Interviewer: We start with a 94-residue minibinder against a RelE/ParE family toxin from a type II toxin-antitoxin system in Chitinophagaceae.

The target sequence is MAFKYILLEGAQIDYEESLQWYTVRSGTAAVNFIKAMEAAMNLICANPKRWRNKYKNYHELGLRKYPFSIIYIIDAEKELVIVTSVYHHRRTPKKRYNK

The starting design is MDPLEELEELEEELRREFGHVSIPIDDFDVDVEELREALKDFLEEIKELSSRSSARLIRKSRFVSSDGSNYKLTVIYVNHEGNTFIQIFVRRIN

A model of the two together, with the target as the first chain:
């Protein structure tokens, strides 16, 4: 059974801003980014514990061919993946884990 | 029914009507029935705008009130090679 997911406010803002950035570039770039995000979320939700636990209870999955990682925690009781950040690799990472 | 399952069903319903649609949401307390109504109206408006202007790429936001809370709906609509890709962001304002 696949988990469900939500994006916390910070992660939703991260994703929306990143998508808007690709949208300014082209429709092709926007679509490819959407597909990459959806593929990554499908992998996470299919097996949330598989991906690296790098800091406290935070897990991370990098998007293939993109400079982004999805940072999330797991609520096993609700079978829920809680995405806390969509983190760009060239930014300082400390703000992504700072609650 | 679980609100997240209701949201998934809405997402699938919208996909059948509007093309590739996803709703990355930050508030699983949202009233899915009110979201359905607001989104259908908003997407019809955007679809008409795309058709009238021949725009392939539209970003618009709309505010809605639901059960004492205010939400910002943002739609990014992309028509790419005859296929529609829609991302819908629902964010609680207060």
């Amino acid at each position: 059974m696949a988990f469900k997911y939500i994006l916390l406010e910070g992660a939703q803002i991260d994703y929306e801003e990143s998508l808007q950035w690709y949208t300014v570039r082209s429709g092709t770039a926007a679509v490819n980014f959407i597909k990459a995000m959806e593929a990554a979320m499908n992998l996470i939700c299919a097996n949330p514990k598989r991906w690296r636990n790098k800091y406290k209870n935070y897990h991370e999955l990098g998007l293939r061919k993109y400079p982004f990682s999805i940072i999330y925690i797991i609520d096993a009781e609700k079978e829920l993946v809680i995405v806390t950040s969509v983190y760009h690799h060239r930014r300082t990472p400390k703000k992504r884990y700072n609650k | 029914m679980d609100p997240l399952e209701e949201l998934e069903e809405l997402e699938e319903e919208l996909r059948r009507e509007f093309g590739h649609v996803s709703i990355p949401i930050d508030d699983f307390d949202v009233d899915v029935e009110e979201l359905r109504e607001a989104l259908k109206d908003f997407l019809e408006e955007i679809k008409e705008l795309s058709s009238r202007s021949s725009a392939r790429l539209i970003r618009k936001s709309r505010f809605v009130s639901s059960d004492g809370s205010n939400y910002k709906l943002t739609v990014i609509y992309v028509n790419h090679e005859g296929n529609t890709f829609i991302q819908i962001f629902v964010r609680r304002i207060n």

How does it sit?

Designer: The binder lays its sheet across the target's helices, with Ile76, Val78, Phe85 and Phe89 covering a stretch from target Gln12 to Lys35. Binder Ile25 and Asp26 make backbone hydrogen bonds with target Leu7, while the binder's first helix meets target Lys4. All structures and outcomes here are computed, not measured. Each trial is compared with the reference, the best design so far.

Interviewer: What happens with tyrosine in place of the binder's Phe85?

Designer: It is predicted to be neutral. Either ring rests against target Val31 and Lys35, and the added hydroxyl finds no partner. The starting design remains the reference.

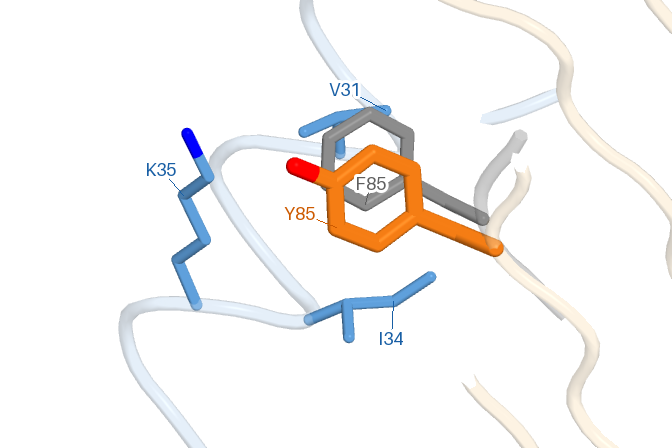
Tyrosine in place of Phe85 near target Val31, Ile34 and Lys35, with the old side chain gray, the new one orange and target residues blue. In every panel, a dashed line is a polar contact in that particular model; the text goes by what most predictions agree on, which may be fewer bonds.

Interviewer: And arginine in place of both His20 and Phe89?

Designer: The pair is computed to be strongly unfavorable. In the reference, His20 hydrogen-bonds to target Glu38, and Phe89 lies against target Gln12, Tyr15, Glu16 and Leu19. The variant has no reliable pose. Losing the ring may matter, but neither substitution can be blamed individually.

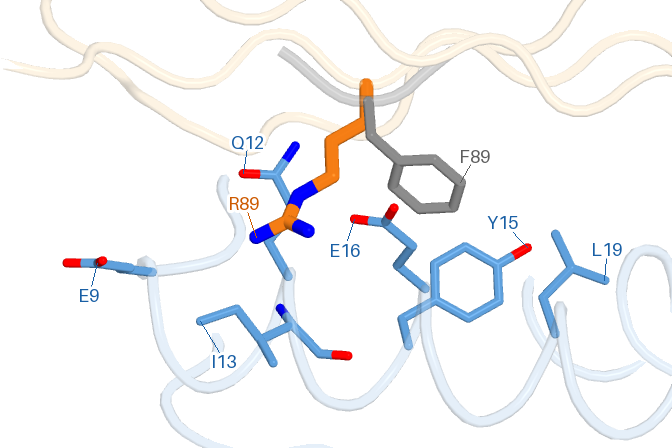
Arginine in place of Phe89, laid onto the earlier design's pose, near target Gln12, Tyr15, Glu16 and Leu19.

Interviewer: What about lysine in place of Gln87?

Designer: That is predicted to be deleterious. The glutamine hydrogen-bonds to target Tyr15 while touching Leu19 and Ile34. The variant's placement is uncertain, but a neutral amide plausibly suits those greasy neighbors better than a charge does.

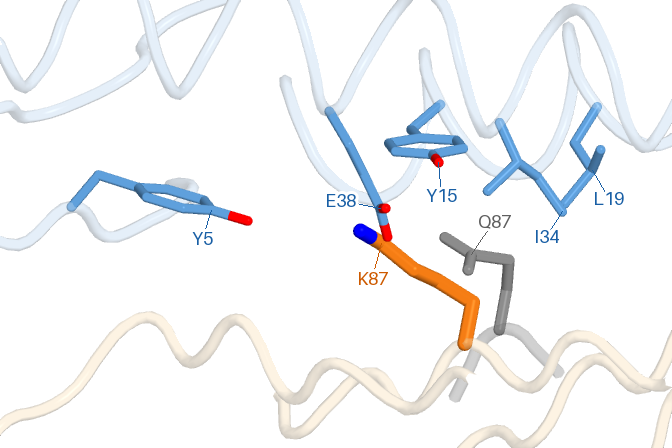
Lysine in place of Gln87, with target Tyr15, Leu19 and Ile34.

Interviewer: Suppose we take lysine in place of Ser22, with tryptophan in place of Phe85?

Designer: Together they are computed to be favorable, and this becomes the reference. Ser22 only grazes target Glu38, whereas the longer lysine reaches target Tyr5. Tryptophan keeps target Val31 and Lys35 and extends to Ile34. Both cover more surface, so the credit cannot be assigned to either.

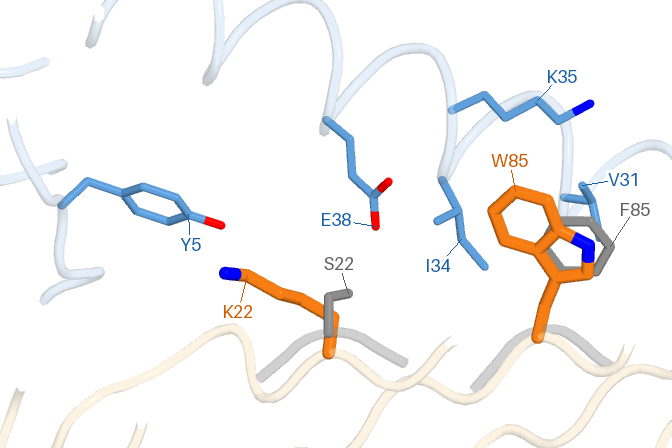
Lysine in place of Ser22 and tryptophan in place of Phe85, with target Tyr5, Val31, Ile34, Lys35 and Glu38.

Interviewer: How does isoleucine in place of that Lys22 fare?

Designer: The substitution is predicted to be strongly deleterious. The side chain leaves target Tyr5 and sits against Glu38. A branched hydrocarbon is probably a poorer neighbor for that acid than serine or lysine, so Lys22 stays.

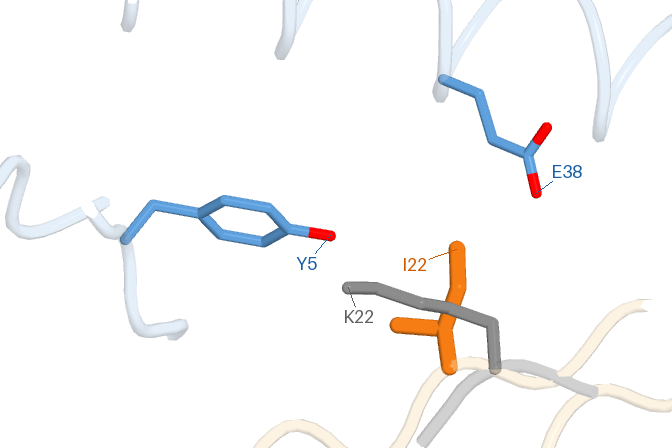
Isoleucine in place of Lys22, with target Tyr5 and Glu38.

Interviewer: What of histidine in place of Phe28, with isoleucine in place of Phe89?

Designer: This combination is computed to be very unfavorable. It replaces the rings that touch target Ile6 and target Tyr15, Glu16 and Leu19, respectively. No trustworthy pose emerges, and the two effects cannot be separated.

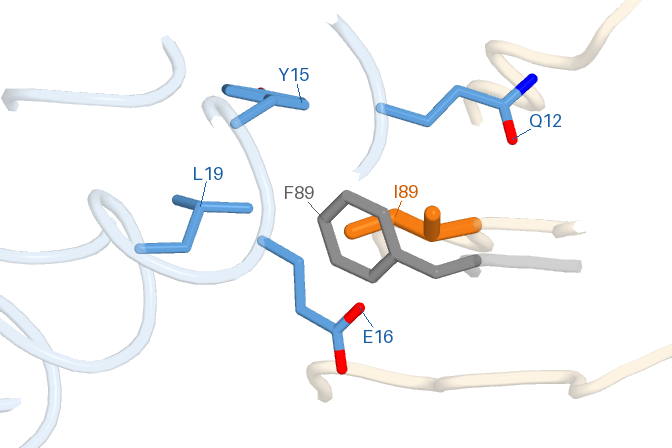
Isoleucine in place of Phe89, with target Gln12, Tyr15, Glu16 and Leu19.

Interviewer: And tyrosine in place of Phe89, on its own?

Designer: It is predicted to be strongly deleterious, again without a dependable pose. Only a hydroxyl is added, which suggests that the site by target Tyr15, Glu16 and Leu19 lacks room or a partner for it. The same addition is tolerated at binder position 85, so the surroundings matter.

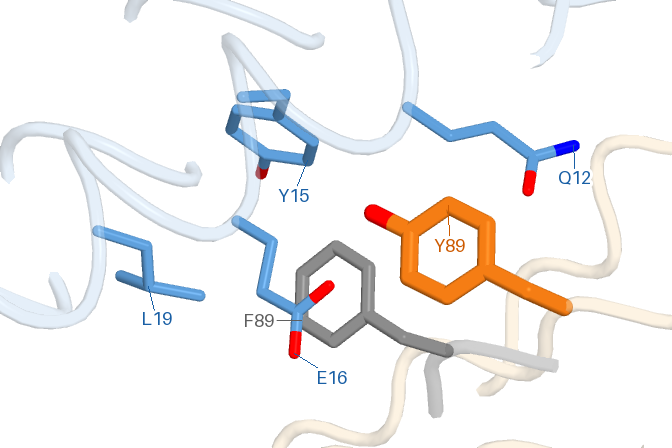
Tyrosine in place of Phe89, with target Gln12, Tyr15, Glu16 and Leu19.

Interviewer: What does isoleucine in place of Val78 do?

Designer: That substitution is computed to be favorable and joins the reference. Both residues touch target Gly27 and Val31, so the contacts alone don't explain the gain. Perhaps the extra carbon fills space left by the glycine's lack of a side chain.

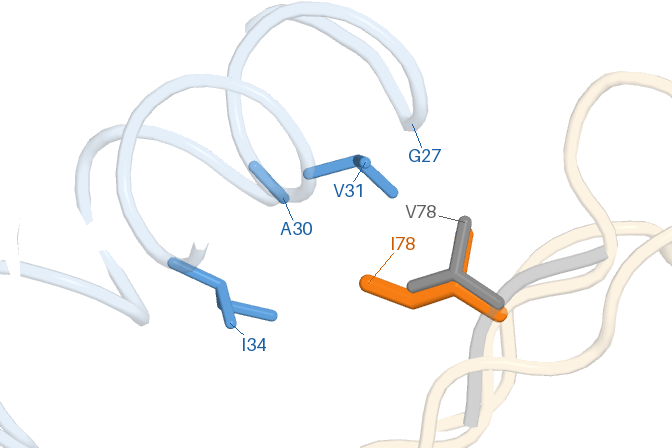
Isoleucine in place of Val78, with target Gly27, Ala30, Val31 and Ile34.

Interviewer: How about leucine in place of Pro24?

Designer: It is predicted to be strongly beneficial, and is carried forward. Leucine retains proline's contact with target Tyr15 and its backbone hydrogen bond to Gln12, then adds target Tyr5 and Leu7. It appears to fill a hydrophobic patch between the target's strand and helix. Other contacts shift too, with binder Ile78 moving from target Gly27 to Thr23.

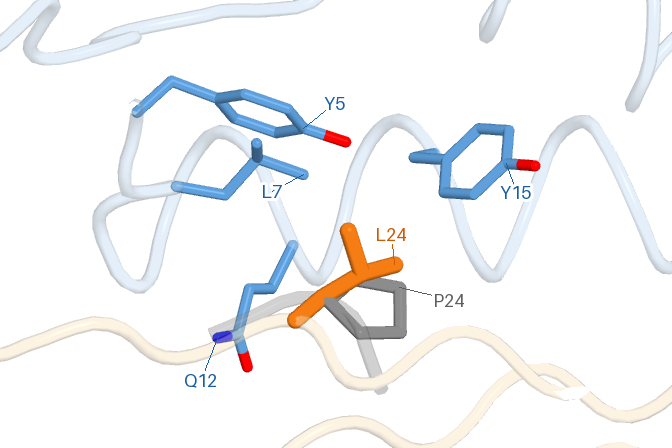
Leucine in place of Pro24, with target Tyr5, Leu7, Gln12 and Tyr15.

Interviewer: Consider tyrosine in place of Asp26, with arginine in place of Phe89.

Designer: The pair is computed to be highly unfavorable. Tyr26 keeps target Leu8 and adds Glu9 and Gln12. Arg89 forms a salt bridge with target Glu16 but gives up Tyr15. Meanwhile, binder Leu24 loses target Tyr5, Leu7 and its hydrogen bond to Gln12. The new contacts apparently fail to repay those losses, whichever substitution causes them.

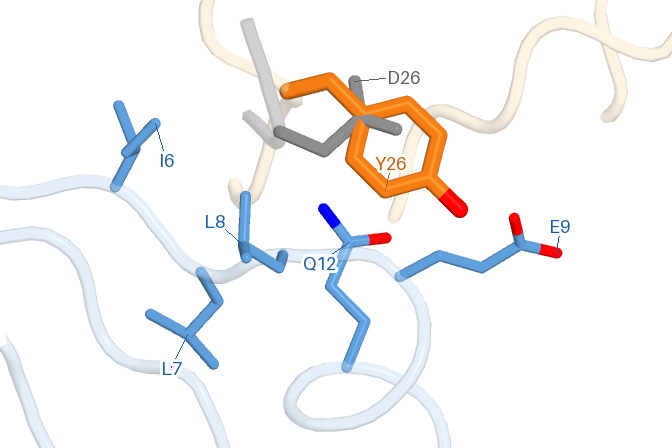
Tyrosine in place of Asp26, with target Leu8, Glu9 and Gln12.

Interviewer: What follows from glycine in place of Leu24, with tyrosine in place of Arg56?

Designer: These are predicted to be deleterious together. Glycine keeps the backbone bond to target Gln12 but has no side chain to meet Tyr5, Leu7 or Tyr15. Tyr56 rests on target Thr23 and Val24, where arginine hydrogen-bonds to their backbone. Either loss could contribute.

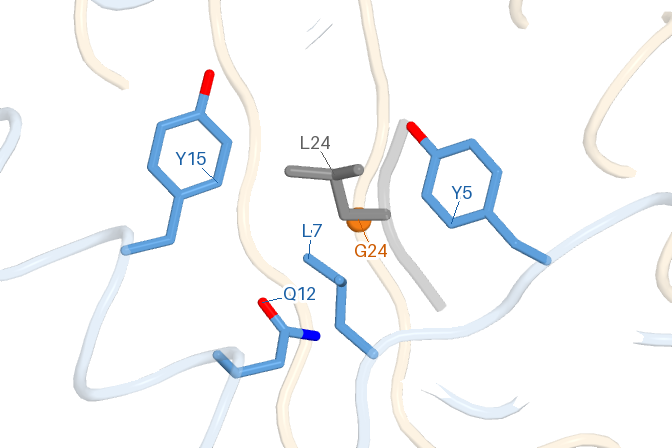
Glycine in place of Leu24, with target Tyr5, Leu7, Gln12 and Tyr15.

Interviewer: And asparagine in place of His80?

Designer: The change is predicted to be neutral, so histidine stays. Asparagine still touches target Gly27 and Val31 and hydrogen-bonds to Thr28, adding a bond to that residue's backbone. Either polar side chain seems to serve.

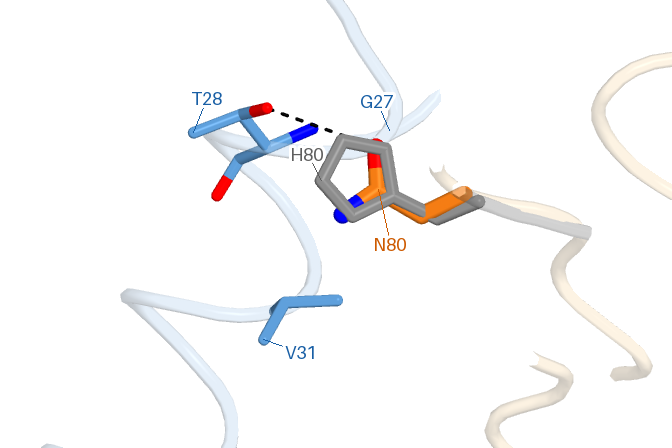
Asparagine in place of His80, with target Gly27, Thr28 and Val31.

Interviewer: What about phenylalanine in place of Asp2, with leucine in place of Phe28?

Designer: That pair is computed to make little difference, leaving the reference unchanged. Asp2 only brushes target Lys4, and phenylalanine finds no lasting contact. Phe28 by now touches target Lys78 and Leu80, of which leucine keeps only Leu80.

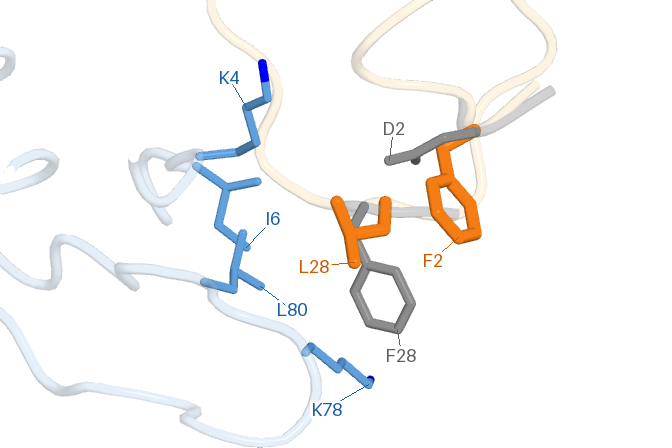
Phenylalanine in place of Asp2 and leucine in place of Phe28, with target Lys4, Ile6, Lys78 and Leu80.

Interviewer: And leucine in place of Phe28 alone?

Designer: This too is predicted to be neutral, and isn't kept. Target Leu80 again stays in contact while Lys78 drops away, suggesting that a smaller hydrophobic side chain is enough here.

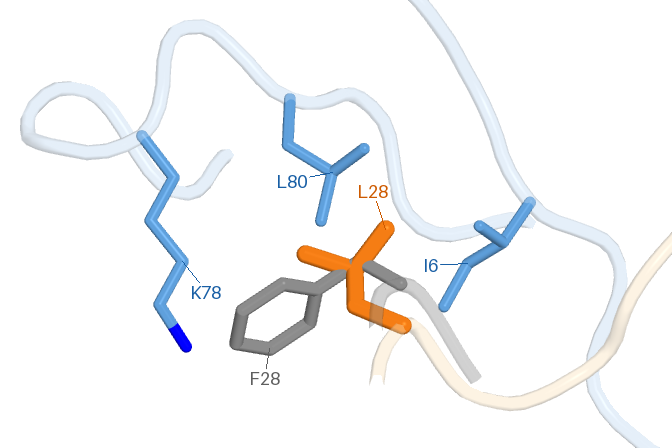
Leucine in place of Phe28, with target Ile6, Lys78 and Leu80.

Interviewer: How does methionine in place of Ile25 compare?

Designer: It is computed to be about even, so isoleucine remains. Methionine loses target Ile6 but preserves the backbone hydrogen bond with Leu7, which needs no particular side chain. Binder Phe28 shifts onto target Lys4, Tyr5 and Ile6, perhaps offsetting losses that include binder His20's bond to target Glu38.

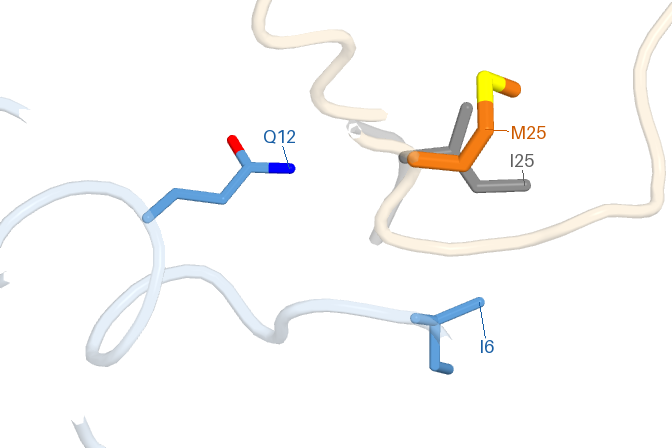
Methionine in place of Ile25, with target Ile6 and Gln12.

Interviewer: What does aspartate in place of Glu5 bring?

Designer: The substitution is predicted to be neutral and is not adopted. Glutamate scarcely reaches target Lys4, while aspartate forms a salt bridge with it. Binder Glu8 already pairs with that lysine in the reference, which may be why another acid adds little.

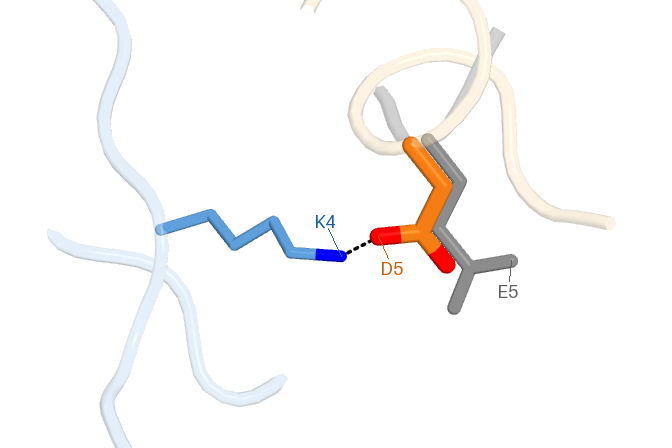
Aspartate in place of Glu5, with target Lys4.

Interviewer: Which design comes out best overall?

Designer: The one carrying Lys22, Leu24, Ile78 and Trp85. It is computed to be far more favorable than the start, with a confidently modelled interface.

Its sequence is MDPLEELEELEEELRREFGHVKILIDDFDVDVEELREALKDFLEEIKELSSRSSARLIRKSRFVSSDGSNYKLTVIYINHEGNTWIQIFVRRIN

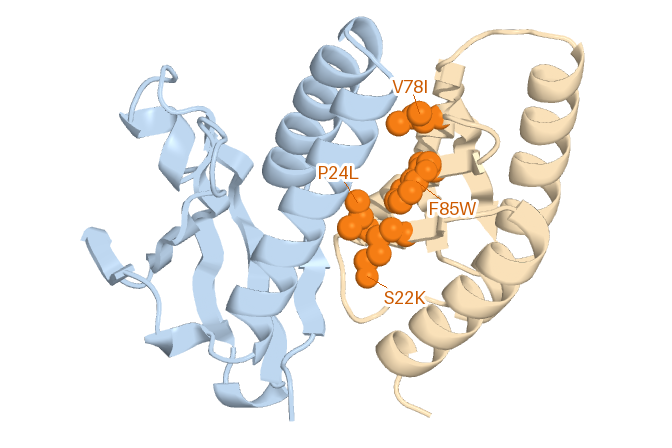
The final complex, with the target pale blue, the binder pale orange and side chains that differ from the start as orange spheres.

Interviewer: So what does this target want from a binder?

Designer: The predictions favor well-fitted hydrophobic side chains on the binder's sheet: leucine at 24 against target Tyr5, Leu7 and Tyr15, isoleucine at 78 by target Thr23, and phenylalanine at 89 against target Gln12, Tyr15 and Glu16. Position 85 takes an aromatic ring over target Val31 and Lys35, with tryptophan favored in company with binder Lys22.

Polar contacts surround these. Binder Gln87 bonds to target Tyr15, and the best design retains backbone pairing with target Leu7 and salt bridges to target Lys4 and Glu16. Binder position 80 accepts histidine or asparagine, 28 phenylalanine or leucine, and 25 isoleucine or methionine.

The predictions argue against isoleucine at 22, lysine at 87 and replacing Phe89, even with tyrosine. They also caution against stripping the side chain from 24, though that appears only in a paired trial, and against assuming that an extra salt bridge makes a better design.